The target is the polymorphic toxin type 27 domain-containing protein from Streptomyces, possibly a single domain of it.

Target sequence: MLAGDTPVLVHNSGGCPTDVALGTRKHGLRDFADGKGYTHYLDSDIWEAQVRAAAHNPNVRLHVRLDGFSGSNPSEQFASAYKNGSGGNWFATEREMYHVGKAVRVGDRSWDSITFYRGGAEVKVPMPGFLSGG

Starting minibinder: GRARVYYTEDGRDRVVELPARKLQDFLQRDIERVYDAVDSSLSADGFVTFRYVRRDADGRRVAENFVRIKRL

Predicted structure:
Amino acid sequence: MLAGDTPVLVHNSGGCPTDVALGTRKHGLRDFADGKGYTHYLDSDIWEAQVRAAAHNPNVRLHVRLDGFSGSNPSEQFASAYKNGSGGNWFATEREMYHVGKAVRVGDRSWDSITFYRGGAEVKVPMPGFLSGG
Amino acid sequence: GRARVYYTEDGRDRVVELPARKLQDFLQRDIERVYDAVDSSLSADGFVTFRYVRRDADGRRVAENFVRIKRL
Repeated sequence: MLAGDTPVLVHNSGGCPTDVALGTRKHGLRDFADGKGYTHYLDSDIWEAQVRAAAHNPNVRLHVRLDGFSGSNPSEQFASAYKNGSGGNWFATEREMYHVGKAVRVGDRSWDSITFYRGGAEVKVPMPGFLSGG
Repeated sequence: GRARVYYTEDGRDRVVELPARKLQDFLQRDIERVYDAVDSSLSADGFVTFRYVRRDADGRRVAENFVRIKRL
């Protein structure tokens, strides 16, 4: 048994990571994730595919840390990142929020299944209107 | 480092080898143009496996493809 490896999750019904944390490296995502035992993809060559897979899988608990996002409140922080991540000029965390929002839009993930954090505390973020099925 | 990617294209199994730093670009260009990653796992033998799906115009999942990646 390789003691230092990330636990292997069999995905057919539960083989994926149990909890995944998203957010910026510069504002403490690694320490937050490590302290909680959540998976992070900060050092992964395939982070975008892994984040996308996690966002679209409702069996993964998704933890979004908003620290360091542009915006004056949590709703603006998410909306701004989603908008930028949907375009052609983004940085990694904005792309993460794009994939999270996309998963909600296509019906793979409910908005209420996402836990948002600022300063180490859970924060309530109303679902942005642009993610509602019209 | 380098990685090997196993996938299916047009009913045929494909294998490509590329630098690990190029994996994200490869997935975006050759897989994710049509498919969304909806699941991933790490096997005991060291493969990261992604489940990719194609969607119809209504967003419903109509096909799936598995992509397996091993770092060399």

All structures and changes in binding described here are computed predictions, not measurements.

Trial 1 mutates the binder at two sites, Leu23Gln + Val38Gly, and predicted affinity is much lower. In the parent, helix residue Leu23 lies against target Ile46, and strand residue Val38 against target His56. Glutamine makes one contact polar and glycine removes the other side chain, so either could explain why the model finds no reliable binding mode.

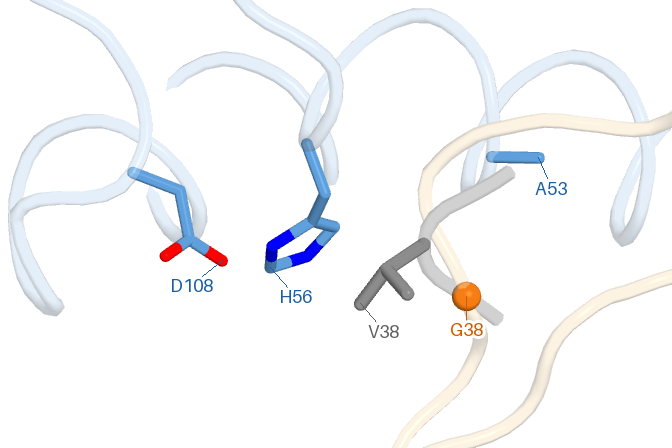
Val38Gly, overlaid on the parent's pose near target Ala53, His56 and Asp108, with the old side chain gray, the new orange and target residues blue. Each close-up shows one of several predicted models, with close polar atoms joined by dashes; only those that persist from model to model count as bonds in the text.

Trial 2, Ala37Lys + Arg61Glu, is predicted to be strongly deleterious. The binder's Ala37 sits against target Arg52 and Ala53, while its loop residue Arg61 pairs with target Asp108. Both mutations could bring like charges together, and the complex becomes too uncertain to assign blame.

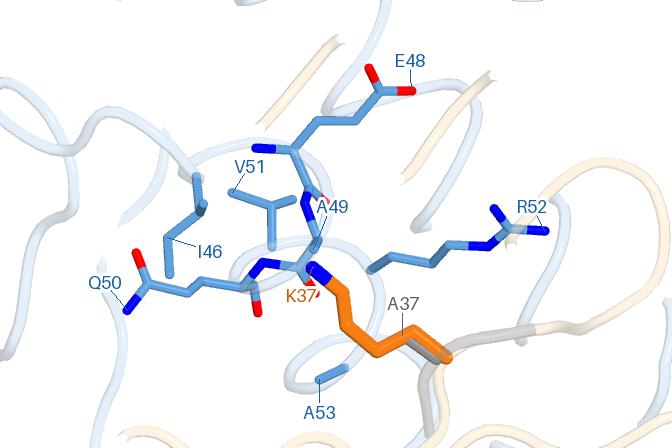
Ala37Lys, overlaid on the parent's pose near target Ala49, Arg52 and Ala53.

Trial 3, Gln24Asn + Arg55Met, is far less likely to bind, by the model. Binder Gln24 hydrogen-bonds to the backbone of target Glu48, and binder Arg55 touches target Val106 while pairing with Asp108. Asparagine shortens the reach and methionine removes the charge, both plausible reasons why no dependable pose remains.

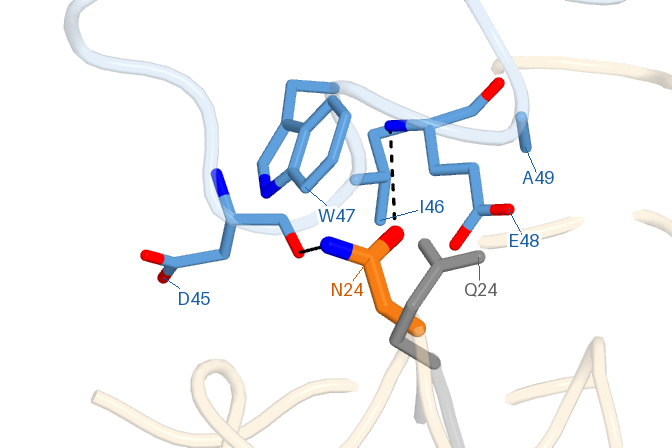
Gln24Asn beside target Ile46, Trp47 and Glu48.

Trial 4 is Asp39Gly, and predicted affinity falls sharply. On the binder's third strand, Asp39 hydrogen-bonds to target His11 and Asn57. Glycine has no side chain to offer them and also loosens the strand, which may be why the model cannot place this variant.

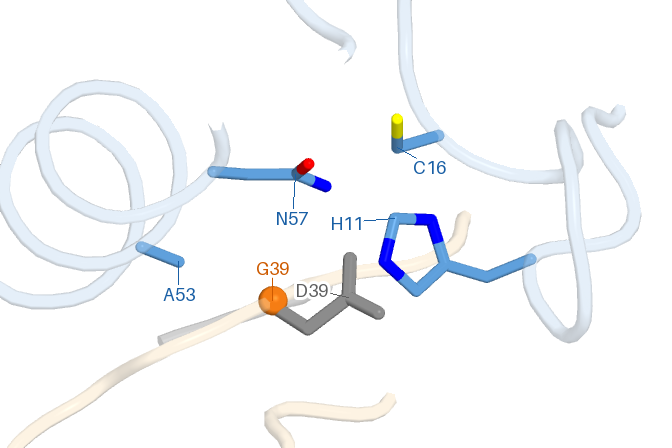
Asp39Gly, overlaid on the parent's pose near target His11 and Asn57.

In trial 5, Phe50Tyr is far inferior by the score. Phe50, on the binder's fourth strand, rests against target Ile46, Ala49, Gln50 and Ala53. The variant has no trustworthy pose, suggesting that this largely nonpolar patch lacks room or a partner for the added hydroxyl.

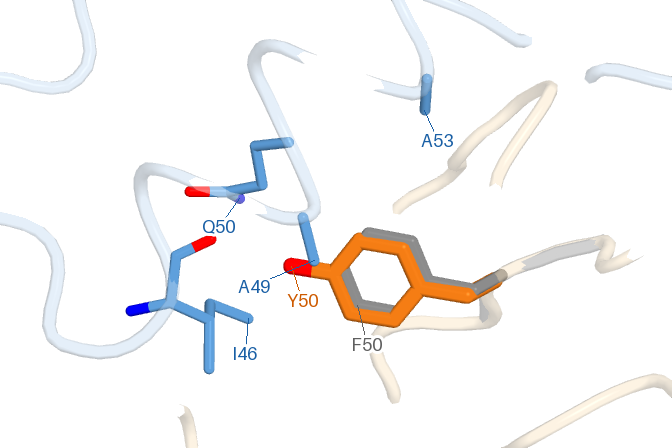
Phe50Tyr, overlaid on the parent's pose near target Ile46, Ala49, Gln50 and Ala53.

Trial 6 combines Asp36Glu + Asp39Gly and is predicted to be deleterious. Binder Asp36 forms salt bridges with target Arg52 and Lys102, and glutamate keeps that charge, but Gly39 again lacks the side chain that meets target His11 and Asn57. The drop is milder than with Asp39Gly alone, hinting at some compensation, although neither pose is reliable.

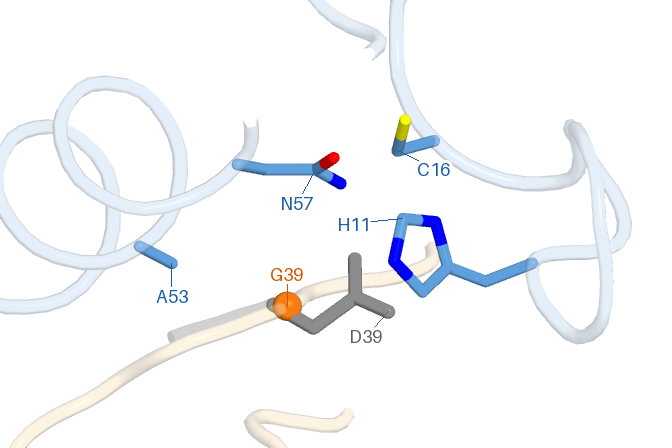
Asp39Gly from the double mutant, overlaid on the parent's pose near target His11 and Asn57.

With Arg55Lys in trial 7, predicted affinity is much lower and the pose is uncertain. Lysine retains the positive charge facing target Asp108, so charge alone seems insufficient. Arginine's longer reach and flat guanidinium group may be needed to engage that carboxylate while lying against target Val106.

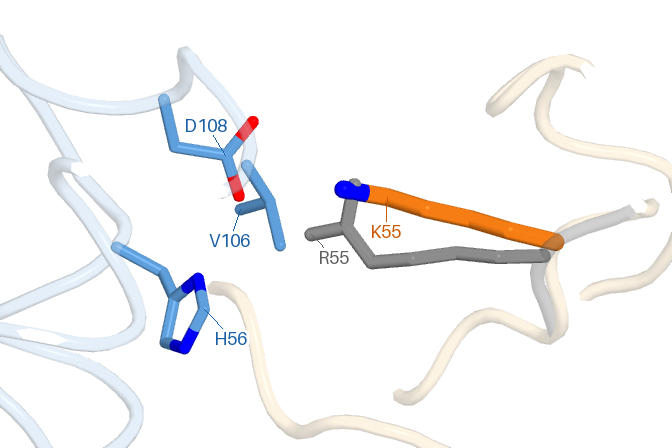
Arg55Lys, overlaid on the parent's pose near target His56, Val106 and Asp108.

Trial 8, Ala37Pro, is predicted to be strongly beneficial and becomes the parent. Proline touches target Arg52 and Ala53, just as alanine did. Elsewhere, binder Glu32 stops packing against target Arg52, binder Asp36 loses its salt bridge to target Lys102, and binder Asp39 its hydrogen bond to target His11. The contacts therefore do not explain the gain; perhaps proline fixes the backbone in a suitable shape.

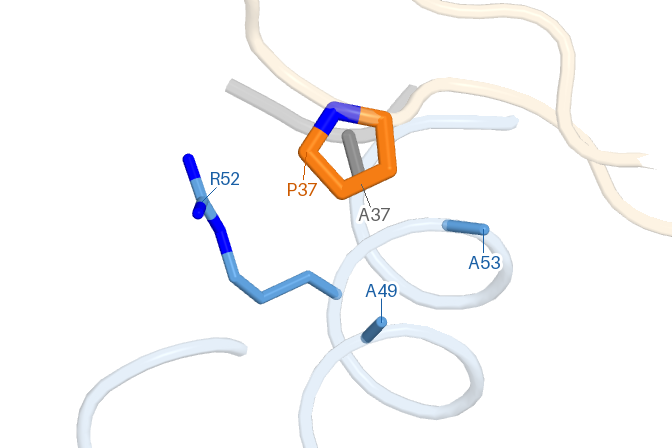
Ala37Pro beside target Ala49, Arg52 and Ala53.

Trial 9, Gln24Phe + Phe50Tyr, is much less likely to bind, by the model. Binder Gln24 now lies against target Ile46 and Glu48, where a bulky ring may fit poorly. However, tyrosine at binder position 50 already disrupted the modelled complex by itself, so the loss of a credible pose says little about Phe24.

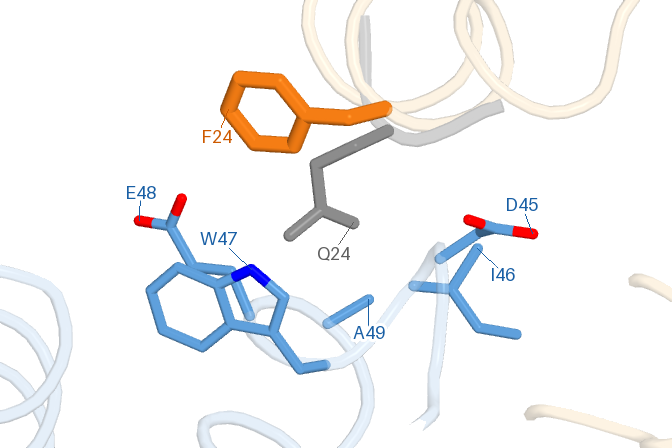
Gln24Phe, overlaid on the parent's pose near target Ile46, Trp47 and Glu48.

Arg71Lys, in trial 10, is predicted to be neutral, and the parent stays. Near the binder's C-terminus, lysine maintains the salt bridge that arginine made with target Asp45. Either positive side chain appears adequate here.

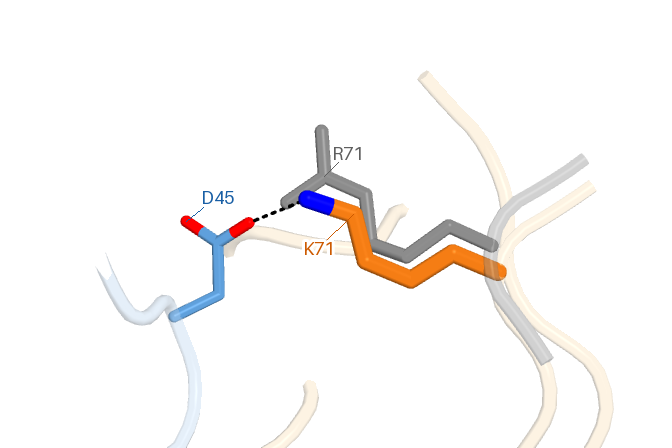
Arg71Lys beside target Asp45.

Trial 11 introduces Ala20Leu + Gln24Asp and is far inferior by the score. Binder Ala20 only grazes target Asp45, for which leucine offers no polar partner, while aspartate puts a short acidic side chain near target Glu48. Repulsion is plausible, but the pose is unresolved and the two effects cannot be separated.

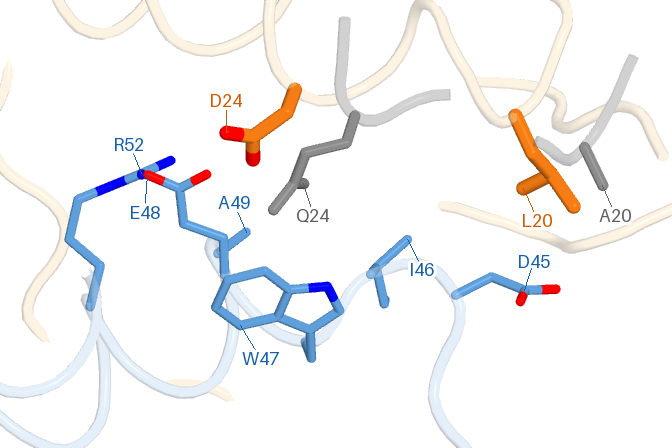
Gln24Asp and Ala20Leu near target Asp45, Ile46, Trp47 and Glu48.

For Ser40Gly in trial 12, predicted affinity is much lower. Binder Ser40 only brushes target Cys16, Pro17, Tyr41, Gln50 and Ala53, so lost contacts hardly explain the absence of a convincing complex. Glycine may instead make the third strand too flexible.

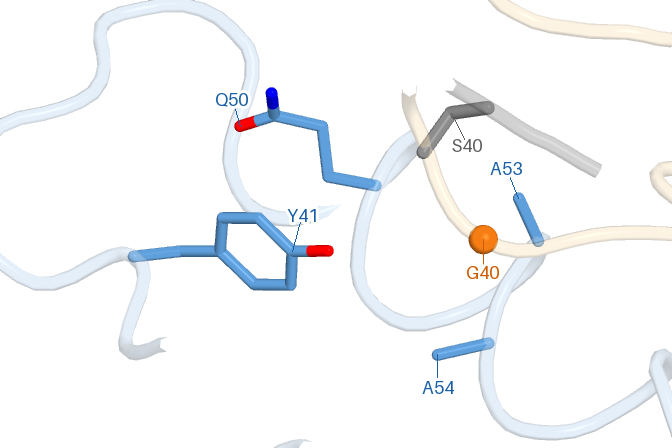
Ser40Gly, overlaid on the parent's pose near target Tyr41, Gln50 and Ala53.

Trial 13, Arg61Lys, is predicted to be highly deleterious. The binder's arginine forms a salt bridge with target Asp108, whereas lysine makes no lasting contact with the target. As at binder position 55, this aspartate seems to call for arginine's length and hydrogen-bonding geometry.

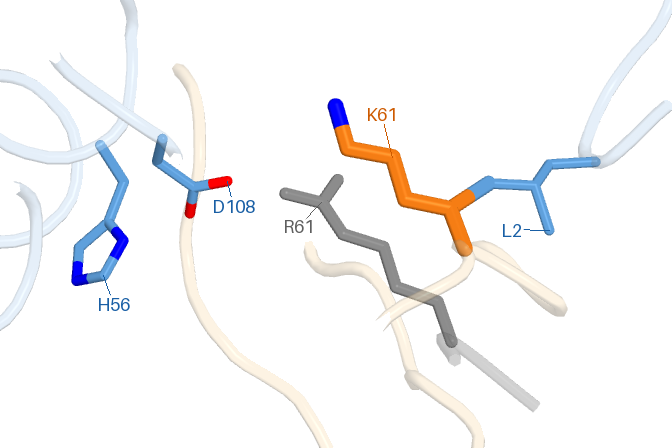
Arg61Lys near target Leu2, His56 and Asp108.

In trial 14, Ala20Arg leaves predicted affinity about the same and is not retained. Arginine turns a glancing contact with target Asp45 into a salt bridge, and binder Gln24 gains a hydrogen bond to the backbone of target Trp47. The cost of desolvating and ordering a long side chain may cancel these gains.

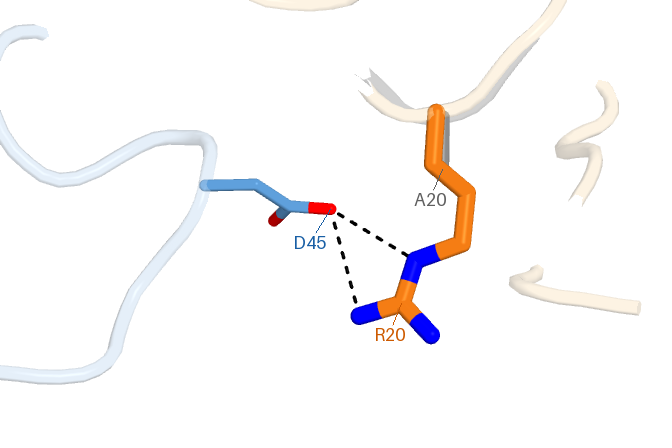
Ala20Arg beside target Asp45, with the parent overlaid on the new pose.

Trial 15, Asp36Glu + Leu42Met, is superior by the score and becomes the parent. Binder Glu36 keeps the salt bridge to target Arg52 and also reaches target His56, packing and hydrogen-bonding there. Met42 preserves leucine's backbone hydrogen bond to target Gly15. Binder Gln24 gains a bond to target Trp47's backbone, and binder Pro37 now touches target Ala49. Glutamate's extra reach is an appealing explanation, consistent with trial 6, but methionine may contribute too.

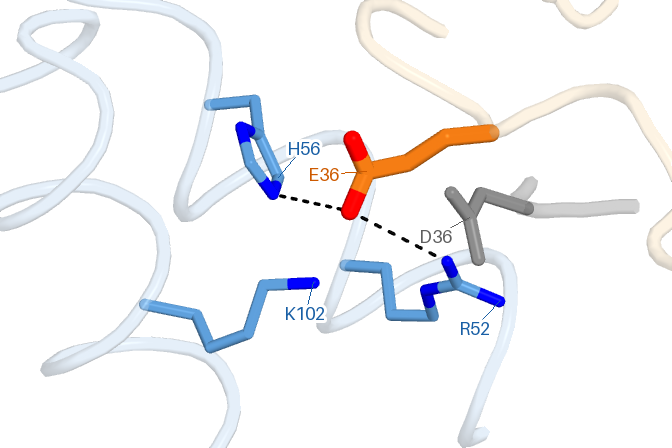
Asp36Glu beside target Arg52, His56 and Lys102.

Trial 16 is Asp13Asn + Gln24His, and predicted affinity drops steeply. Binder position 13 has no stable target contact in either form. Gln24 packs against target Ile46, Trp47 and Glu48 and bonds to the backbone of the last two, whereas histidine keeps only the packing on Glu48. Binder Gln28 also loses its bond to target Glu48, and binder Glu36 its packing on target His56, although binder Arg55 gains contact with target Val106. These changes point toward His24 without isolating it.

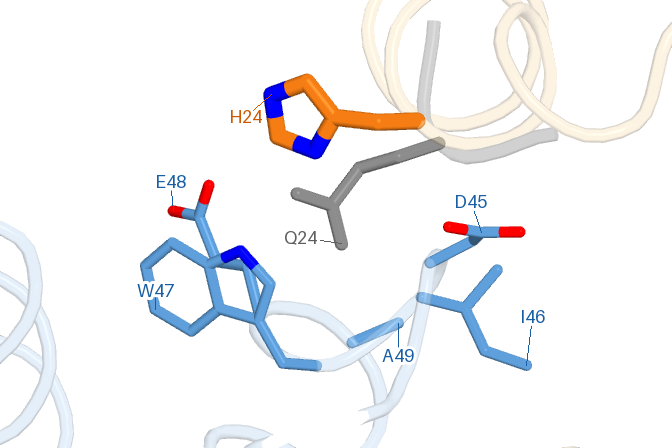
Gln24His beside target Ile46, Trp47 and Glu48.

Val48Leu, in trial 17, is more likely to bind, by the model, and is carried forward. Both binder side chains make only marginal contact with target Ile46 and Gln50. Binder Arg55 gains packing on target Val106, while binder Pro37 and Ser41 lose theirs on target Ala53 and Cys16, respectively. No clear cause emerges, though the larger side chain may subtly reseat the sheet.

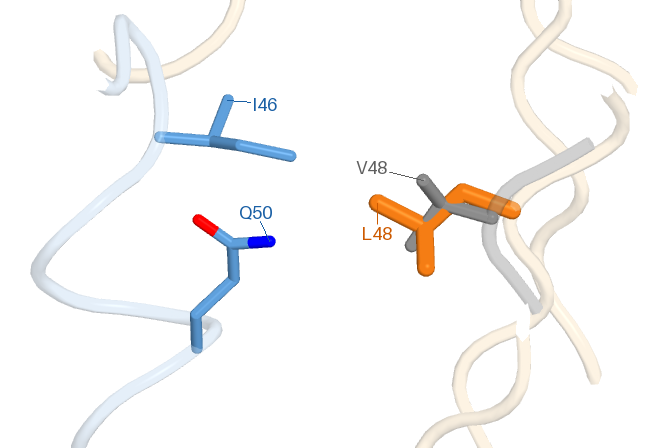
Val48Leu beside target Ile46 and Gln50.

Trial 18, Ala20His, is predicted to be neutral and leaves the parent in place. Like alanine, histidine scarcely reaches target Asp45, and binder Gln24 loses its packing on target Trp47. Position 20 appears to be a tolerant spot at the interface's edge.

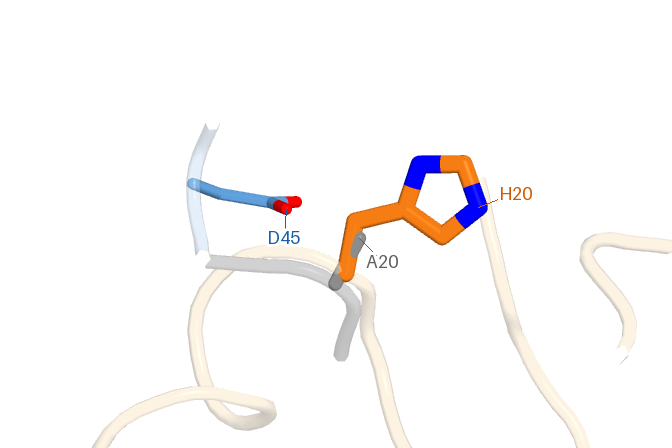
Ala20His beside target Asp45.

Trial 19, Pro37Lys + Phe66Ile, is far inferior by the score. Binder Pro37 rests on target Ala49 and Arg52, and binder Phe66 on target Pro7 and Leu9. Lysine again brings positive charge toward Arg52, while isoleucine shrinks a hydrophobic contact. Either could account for the model's failure to settle on a pose.

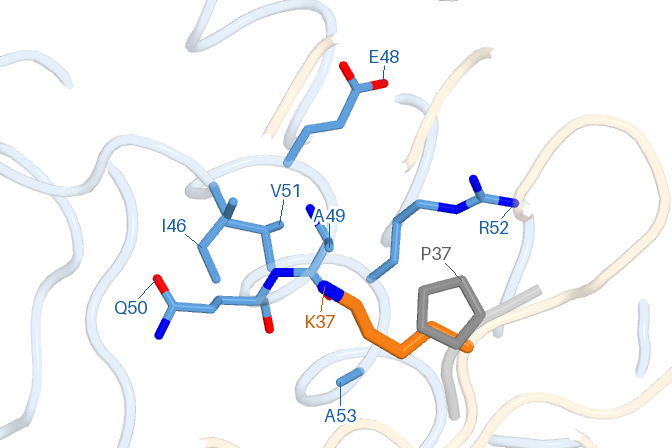
Pro37Lys, overlaid on the parent's pose near target Ala49, Arg52 and Ala53.

The best design is that of trial 17, carrying Asp36Glu + Ala37Pro + Leu42Met + Val48Leu. Its interface is modelled with confidence, and its predicted affinity is much higher than the starting design's.

Final sequence: GRARVYYTEDGRDRVVELPARKLQDFLQRDIERVYEPVDSSMSADGFLTFRYVRRDADGRRVAENFVRIKRL

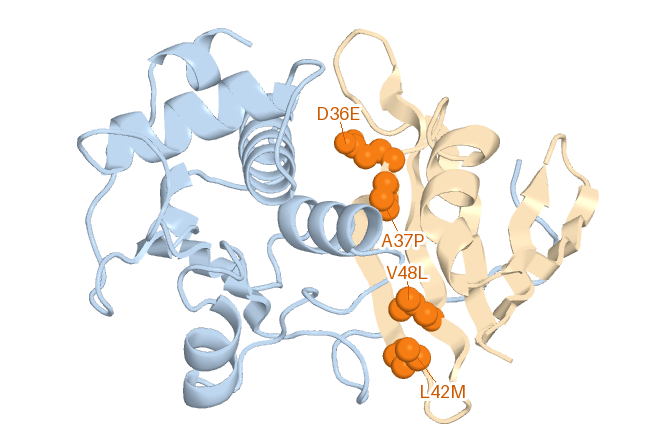
The final complex, with the target pale blue, the binder pale orange and the side chains that differ from the start as orange spheres.

For this target, the predictions favor nonpolar cover of Ile46, Ala49 and Ala53, supplied by binder Leu23, Leu27 and especially Phe50. They favor proline at binder position 37 and leucine at 48. Binder Val38 covers target His56, and binder Phe66 covers target Pro7 and Leu9, though neither was tested alone.

The favored polar groups have specific reach: binder Gln24 for the backbone of target Trp47 and Glu48, binder Asp39 for target His11 and Asn57, and binder Glu36, adopted together with Met42, for target Arg52, His56 and Lys102. Target Asp108 is best met by arginines at binder positions 55 and 61, whereas target Asp45 accepts arginine or lysine at binder position 71.

In the binder, the predictions argue against tyrosine at 50, glycine at 39 or 40, and lysine at 55 or 61. Lysine at 37 and replacements for Gln24 also look unfavorable, although that evidence comes only from paired mutations.